Student: The target is the bacterial protein MutT: MAHRALSRVLLVDEHDRVLMFLQYGKTRDVPPRWITPGGGVDPGETHDDAAKREVYEETGLRLKTVGAPFLDEDFDPDQRWHPYQTGHWAWYLERVTEFEPSREEWTDEERVDIVEWRWIPLAELDGGEVDGFELEPARLADLVRTGLARLAG
The starting design is a 90-residue minibinder: PPRPTIWQRLSVEIRRAIILAKAEIARAEAADDREGLQQTAIDIFRYLLESLGPEFSRVKRIARRYLALAERRGLTLADFEEFIAYLRRN

Computed backbone of the complex, before any changes:
């Protein structure tokens, strides 16, 4: 049974801006979308391990620890996720000071597929698009607010 | 209140077009596709000159300089990023 385990990390700065990457997916036939740091959990990793690794690989930021995920749930993959039959998301939120992401650890594909990075104010995410490009997921602003609310609790 | 930058004053359609052009220029540069790079740059700067009204006359003057550079096959990704940086700062 093929399982897709994903860790996503919302990096939110001191001004409630979220670090996002405008990035192409599998093909360039689909417009790029705004995504957060994250990716698949590798063999032998936990979700926490993947969260720290992906943030380092995509931004250069070394998180010594991550808090518990604020959202940790199964999802039912559709045909786009073939060959995966089950999936699990772990969503983390970390307060950080604004920084410029390092490109040093990007793969050759990422260096071309990542169109830009930006610290985007949370309020600008409410429309589900920025500069005419969709967010992934569409309701990312809701996730950020959920994470911030649970961090404050 | 802060004055809106040129970037903020552009329509969403125009901002989207500029970003897509940057993505294509970057891909062409990585592939060492000089002809594709220059043609993409020519296309986007001509589009801007046709689409922008007189309220953007300074941007149009700058765009003409970048168009000329692309027509002489001298434009780089860094040049295009500098153009975008100008729009975002002013």
């Amino acid at each position: 049974m093929a399982h897709r385990a994903l860790s996503r990390v919302l990096l939110v700065d001191e001004h409630d801006r979220v670090l996002m990457f405008l990035q192409y997916g599998k093909t360039r036939d689909v417009p790029p979308r705004w995504i957060t740091p994250g990716g698949g959990v590798d063999p032998g990793e936990t979700h926490d391990d993947a969260a720290k690794r992906e943030v380092y690989e995509e931004t250069g930021l070394r998180l010594k620890t991550v808090g518990a995920p604020f959202l940790d749930e199964d999802f039912d993959p559709d045909q786009r996720w073939h060959p995966y039959q089950t999936g699990h998301w772990a969503w983390y939120l970390e307060r950080v000071t604004e920084f410029e992401p390092s490109r040093e650890e990007w793969t050759d594909e990422e260096r071309v597929d990542i169109v830009e990075w930006r610290w985007i104010p949370l309020a600008e995410l409410d429309g589900g698009e920025v500069d005419g490009f969709e967010l992934e997921p569409a309701r990312l602003a809701d996730l950020v607010r959920t994470g911030l609310a649970r961090l404050a609790g | 209140p802060p004055r809106p930058t040129i970037w903020q004053r552009l329509s969403v359609e125009i901002r989207r077009a500029i970003i897509l052009a940057k993505a294509e220029i970057a891909r062409a540069e990585a592939a060492d596709d000089r002809e594709g790079l220059q043609q993409t740059a020519i296309d986007i700067f001509r589009y801007l000159l046709e689409s922008l009204g007189p309220e953007f006359s300074r941007v149009k003057r700058i765009a003409r300089r970048y168009l000329a550079l692309a027509e002489r096959r001298g434009l780089t990704l860094a040049d295009f990023e500098e153009f975008i940086a100008y729009l975002r700062r002013n």
How does it sit?

Tutor: Mainly along its first helix. Binder V12, R15, R16, I19 and L20 cover the target's D131–F133 loop, while K22, A23 and R27 reach toward target V115 and V112. All structures and binding effects here are computed, and none is measured.

Student: Does I19L+R27D give better predicted affinity?

Tutor: No, far poorer. Binder I19 touches target D131 and F133, and R27 lies against target R28 and V112. The variant has no reliable pose. Aspartate might seem to suit R28, but it may be too short to replace arginine's packing.

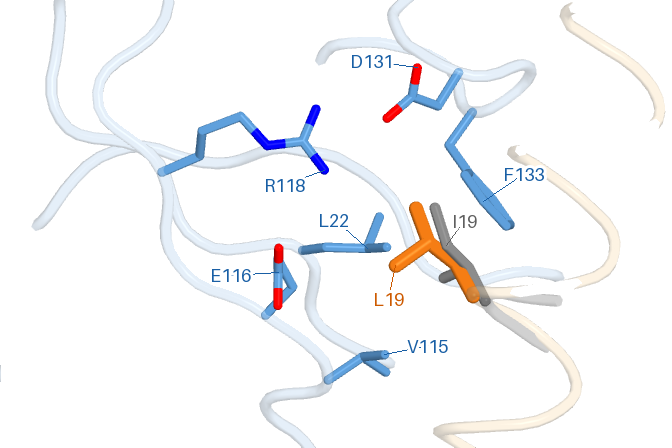
I19L near target D131 and F133, with the old side chain gray, the new one orange and target residues blue. Here and below, any dashes link polar atoms that lie close in one sampled model; the text goes by what most predictions agree on, which may be fewer bonds.

Student: Is predicted binding preserved, improved or reduced following A23E?

Tutor: Greatly reduced. Binder A23 nestles against target Y24 and V115, where a larger, charged side chain probably cannot fit. No convincing complex emerges.

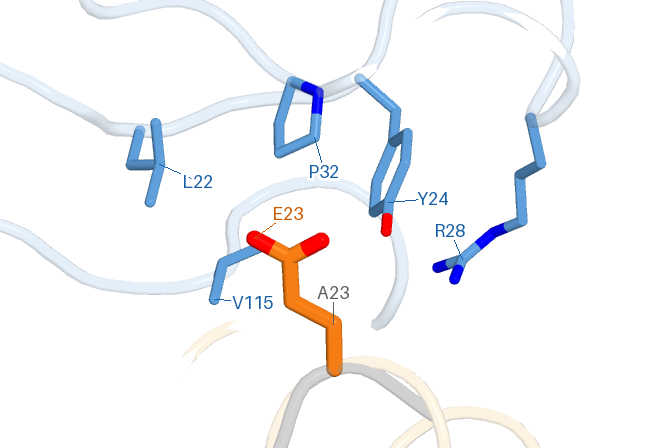
A23E overlaid on the earlier pose, near target Y24 and V115.

Student: Does L20F+E24Q leave binding unchanged?

Tutor: No, predicted binding drops sharply, and the pose becomes uncertain. Binder L20 rests on target F133, and E24 grazes target Y24 and R28. A bulkier ring or the lost negative charge could be responsible.

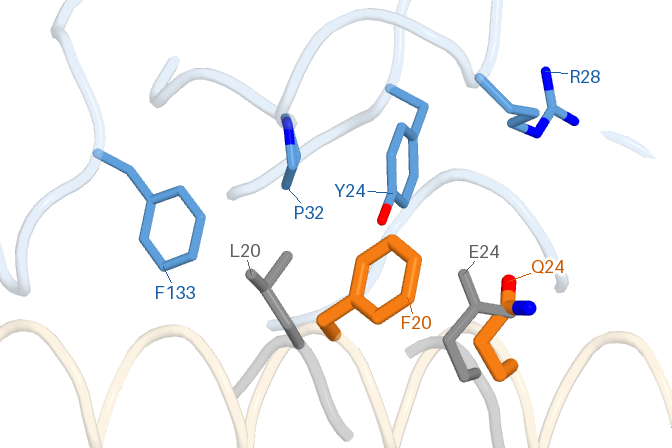
L20F+E24Q near target Y24, R28 and F133.

Student: Is I19L+A23G+I62L+G74R worse at binding?

Tutor: No, it's predicted to be better, and it becomes the parent sequence. Binder L19 keeps target D131 and F133 and adds L22 and E116. G23 only brushes the target, while binder R88 gains packing against target R118. Positions 62 and 74 make no lasting contact. Glycine may let leucine settle deeper, though no substitution is isolated. L19 also appears in the first candidate, so suspicion there shifts toward R27D.

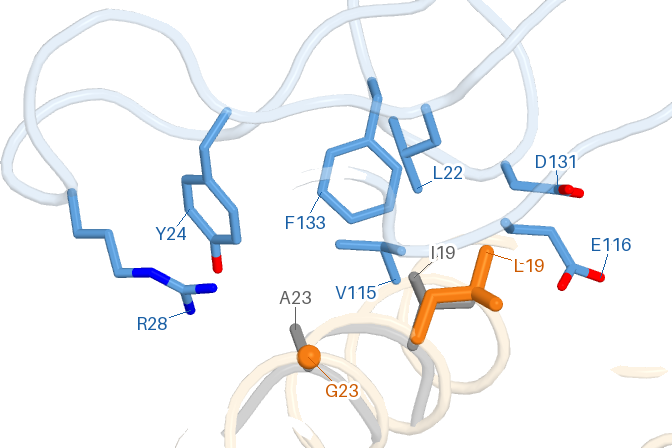
I19L and A23G near target L22, V115, E116 and F133.

Student: Does W7D+L20A+K22R+E24K strengthen the hold on the target?

Tutor: No, the modelled hold is much weaker, with no dependable pose. In the parent sequence, W7 hydrogen-bonds to target D131, L20 touches target F133, K22 binds target E116 and the V115 backbone, and E24 pairs with target R28. The new D7 and K24 would each face a like charge.

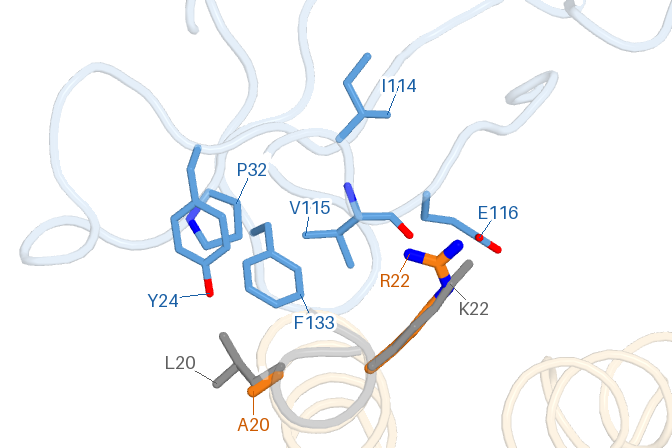
K22R and L20A overlaid on the earlier pose, near target V115, E116 and F133.

Student: Does V12P+L19I+G23A+I42F improve predicted affinity?

Tutor: No, it's much poorer. Binder A23 regains target V115, but I19 gives up target L22 and E116, and R88 loses its packing on target R118. P12 hardly touches the target yet may distort the helix, and F42 stays off the interface.

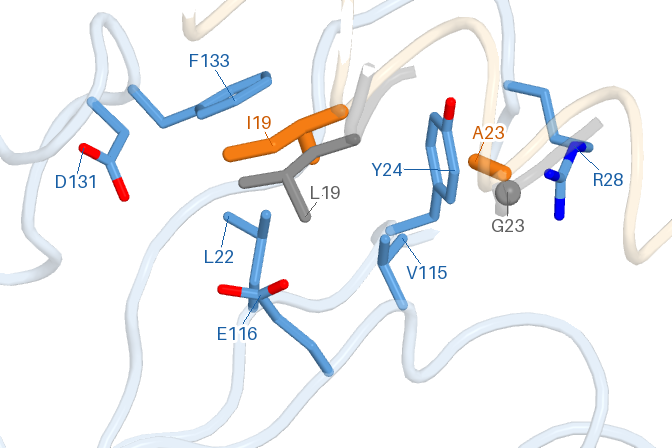
L19I and G23A near target L22, V115 and E116.

Student: Is binding preserved, improved or reduced following D32G?

Tutor: Preserved, by prediction. Neither side of this swap gives the binder loop a steady target contact, and the parent sequence keeps D32.

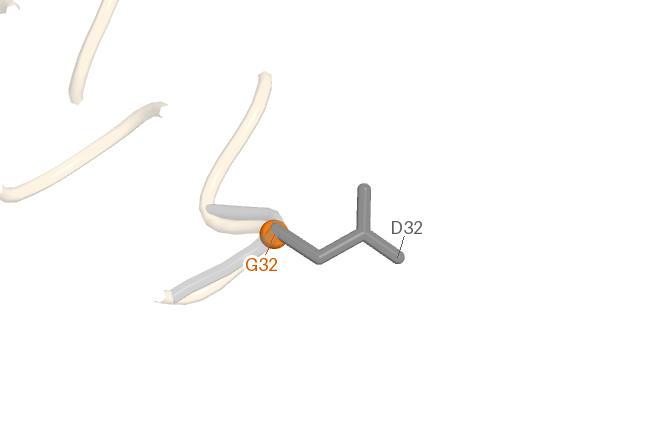
D32G, with no target residue close enough to show.

Student: Does A26V+R73G leave binding unchanged?

Tutor: No, computed binding goes up, and both substitutions join the parent sequence. Binder V26 reaches target V112, which alanine does not. That hydrophobic contact is the likelier cause, since position 73 makes none, but the two arrive together.

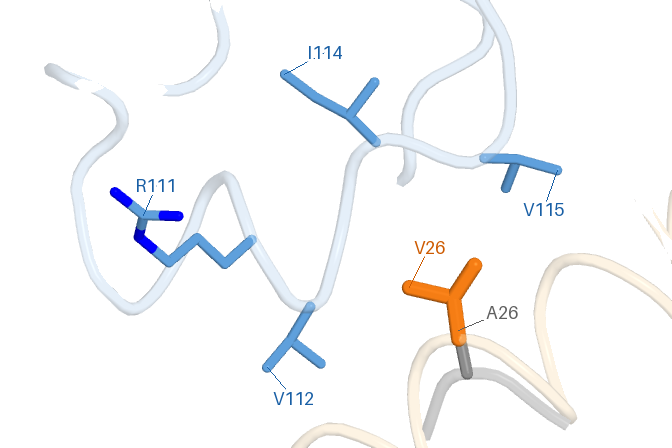
A26V near target V112 and V115.

Student: Is R16H+E81W worse at binding?

Tutor: Yes, far worse in the prediction. Binder R16 hydrogen-bonds to the target's G132 backbone and leans on F133, whereas the shorter H16 meets target P31 instead. W81 forfeits the salt bridge to target R103, and binder R88 no longer packs against target R118.

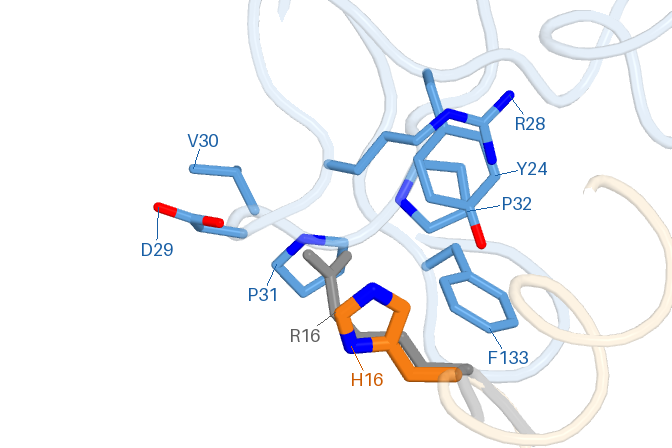
R16H near target P31 and F133, with the old binder overlaid on the new pose.

Student: Does V12A+L20F+R27S+R88A strengthen the hold?

Tutor: No, it's expected to be far weaker, and no credible pose remains. Binder V12 is peripheral, but the rest disturb real contacts: L20 with target F133, R27 with target R28 and V112, and R88's salt bridges with target E116 and D131.

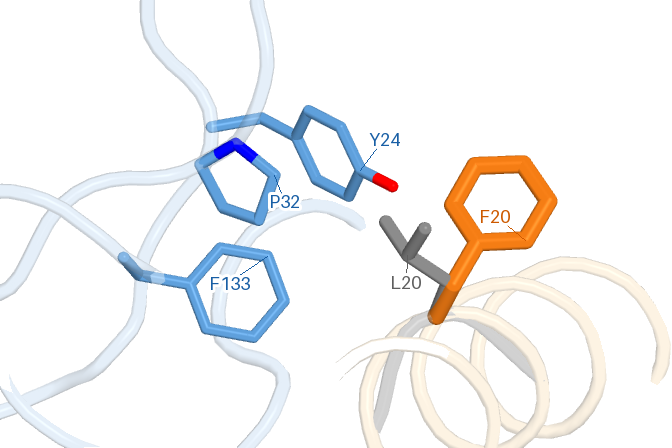
L20F overlaid on the earlier pose, near target Y24, P32 and F133.

Student: Does R15K+G23Q+R27V+R88N give better affinity?

Tutor: No, predicted affinity is far poorer, with the placement unresolved. Lysine keeps the charge that binder R15 offers target D131, but N88 cannot form salt bridges, V27 shortens the reach toward target R28, and Q23 may crowd target V115.

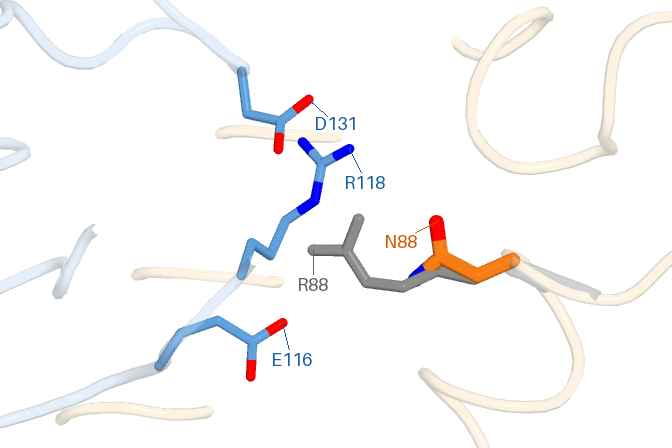
R88N overlaid on the earlier pose, near target E116, R118 and D131.

Student: What happens to binding with K22E+V26M?

Tutor: The prediction is a large reduction, without a trustworthy pose. Binder E22 would repel target E116 and cannot donate lysine's hydrogen bond to the V115 backbone. Methionine may also fit target V112 less neatly than valine.

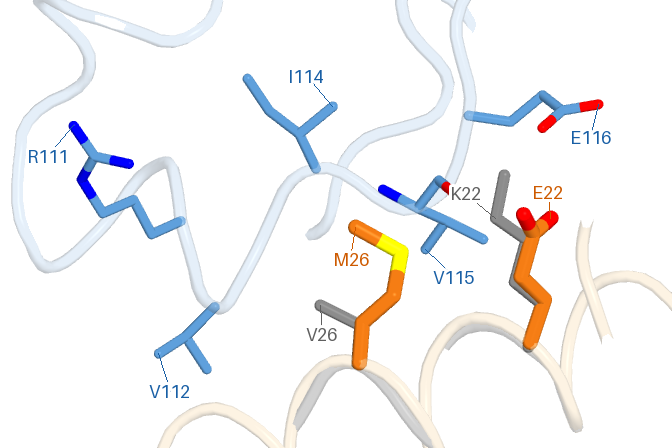
K22E+V26M overlaid on the earlier pose, near target V112, V115 and E116.

Student: Does L20Q+G23F+E24D+E81N leave binding unchanged?

Tutor: No, modelled binding falls steeply. Binder F23 touches target L22, Q23, Y24, P32 and V115, but Q20 trades target F133 for a hydrogen bond to Y24. The salt bridges to target R28 and R103 disappear, as does binder R88's packing on target R118. The new contacts apparently cannot repay those losses.

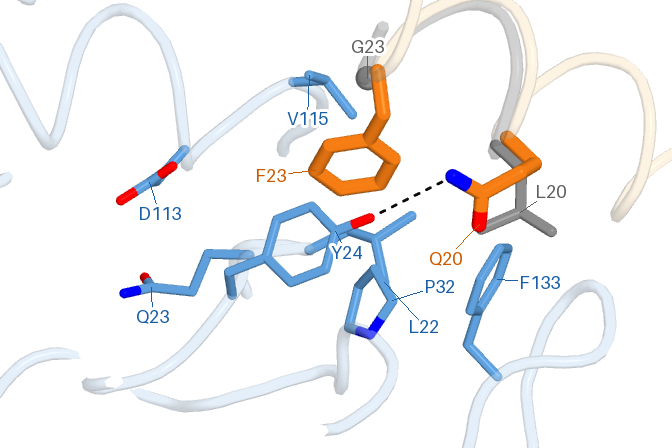
G23F and L20Q near target Y24, P32, V115 and F133.

Student: Is L19I+V26A+R58E+R88K worse at binding?

Tutor: Yes, it's predicted to be much worse. Binder I19 again misses target L22 and E116, and A26 falls short of target V112. K88 pairs with target E116 but loses D131 and R118, and binder W7 also lets go of D131. Position 58 has no stable contact either way.

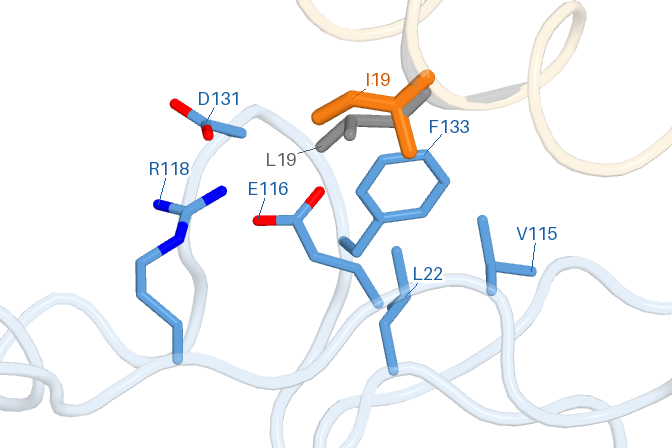
L19I near target L22, E116, D131 and F133.

Student: Does A68G strengthen the hold?

Tutor: No, predicted binding stays roughly where it is. This position in the binder's third helix is off the interface, and the parent sequence retains alanine.

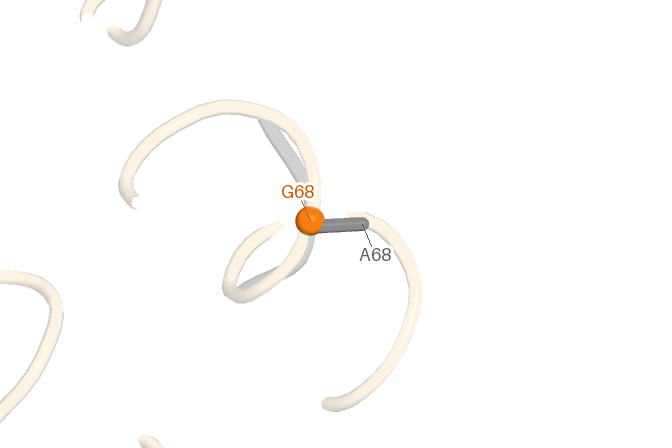
A68G, with no target residue near enough to draw.

Student: Does W7Q+L19M+L20A+E81D give better affinity?

Tutor: No, computed affinity is far poorer. Binder Q7 keeps the hydrogen bond to target D131, but both it and M19 lose their packing there. A20 leaves target F133, and D81, though still acidic, seems too short for target R103.

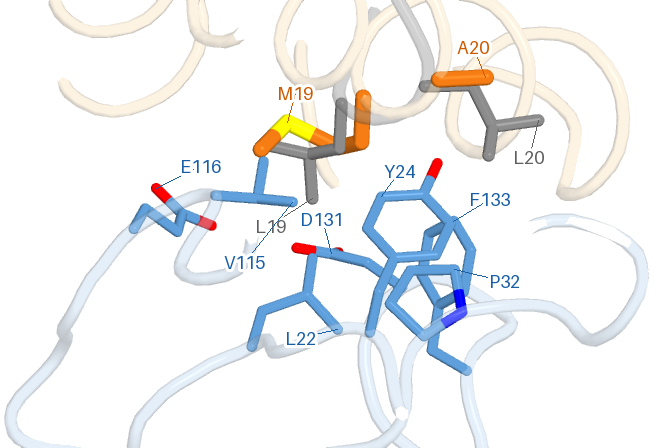
L19M and L20A near target L22, D131 and F133.

Student: Is binding preserved, improved or reduced following R58E alone?

Tutor: Improved, according to the prediction, so it is kept. Neither residue holds a steady target contact, so contacts don't explain the gain. Its earlier appearance shows how other substitutions can mask a helpful one.

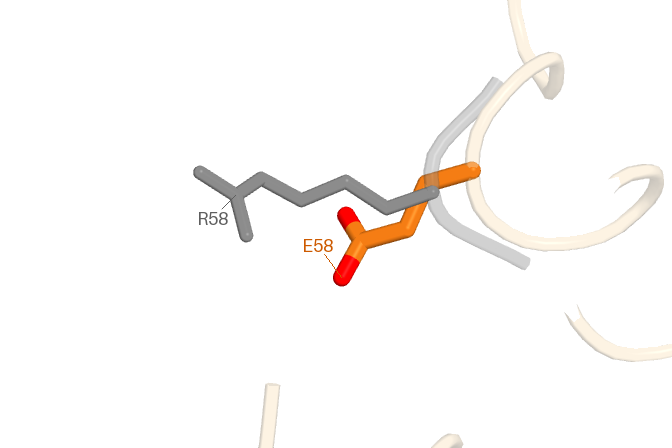
R58E, with no target residue within drawing range.

Student: Which design is best overall?

Tutor: That one, combining I19L+A23G+A26V+R58E+I62L+R73G+G74R. It is predicted to bind far better than the start, with a confidently modelled interface.
Its sequence: PPRPTIWQRLSVEIRRAILLAKGEIVRAEAADDREGLQQTAIDIFRYLLESLGPEFSEVKRLARRYLALAERGRLTLADFEEFIAYLRRN

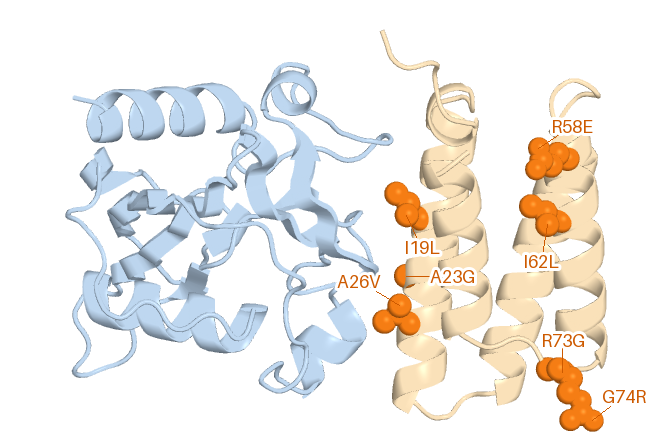
The final complex, with the target pale blue, the binder pale orange and side chains that differ from the start as orange spheres.

Student: So what does this target want?

Tutor: The predictions favor a helix with a hydrophobic center: binder L19 against target L22 and F133, L20 on F133, and V26 on V112, with little bulk at 23, preferably glycine.

Around that center they favor long polar side chains. Binder R15 and R88, helped by W7, engage target D131. K22 and R88 pair with target E116, while R16 and K22 hydrogen-bond to the target backbone at G132 and V115. Binder E24 and E81 meet target R28 and R103, and R27 packs usefully, it seems, despite the like charge of target R28. Away from the interface, they favor glutamate at 58.

They disfavor glutamate at 23, and candidates that enlarge that position, replace L20, reverse paired charges or shorten the arginines and glutamates at the interface. Most of those substitutions come in groups, so their individual costs remain uncertain.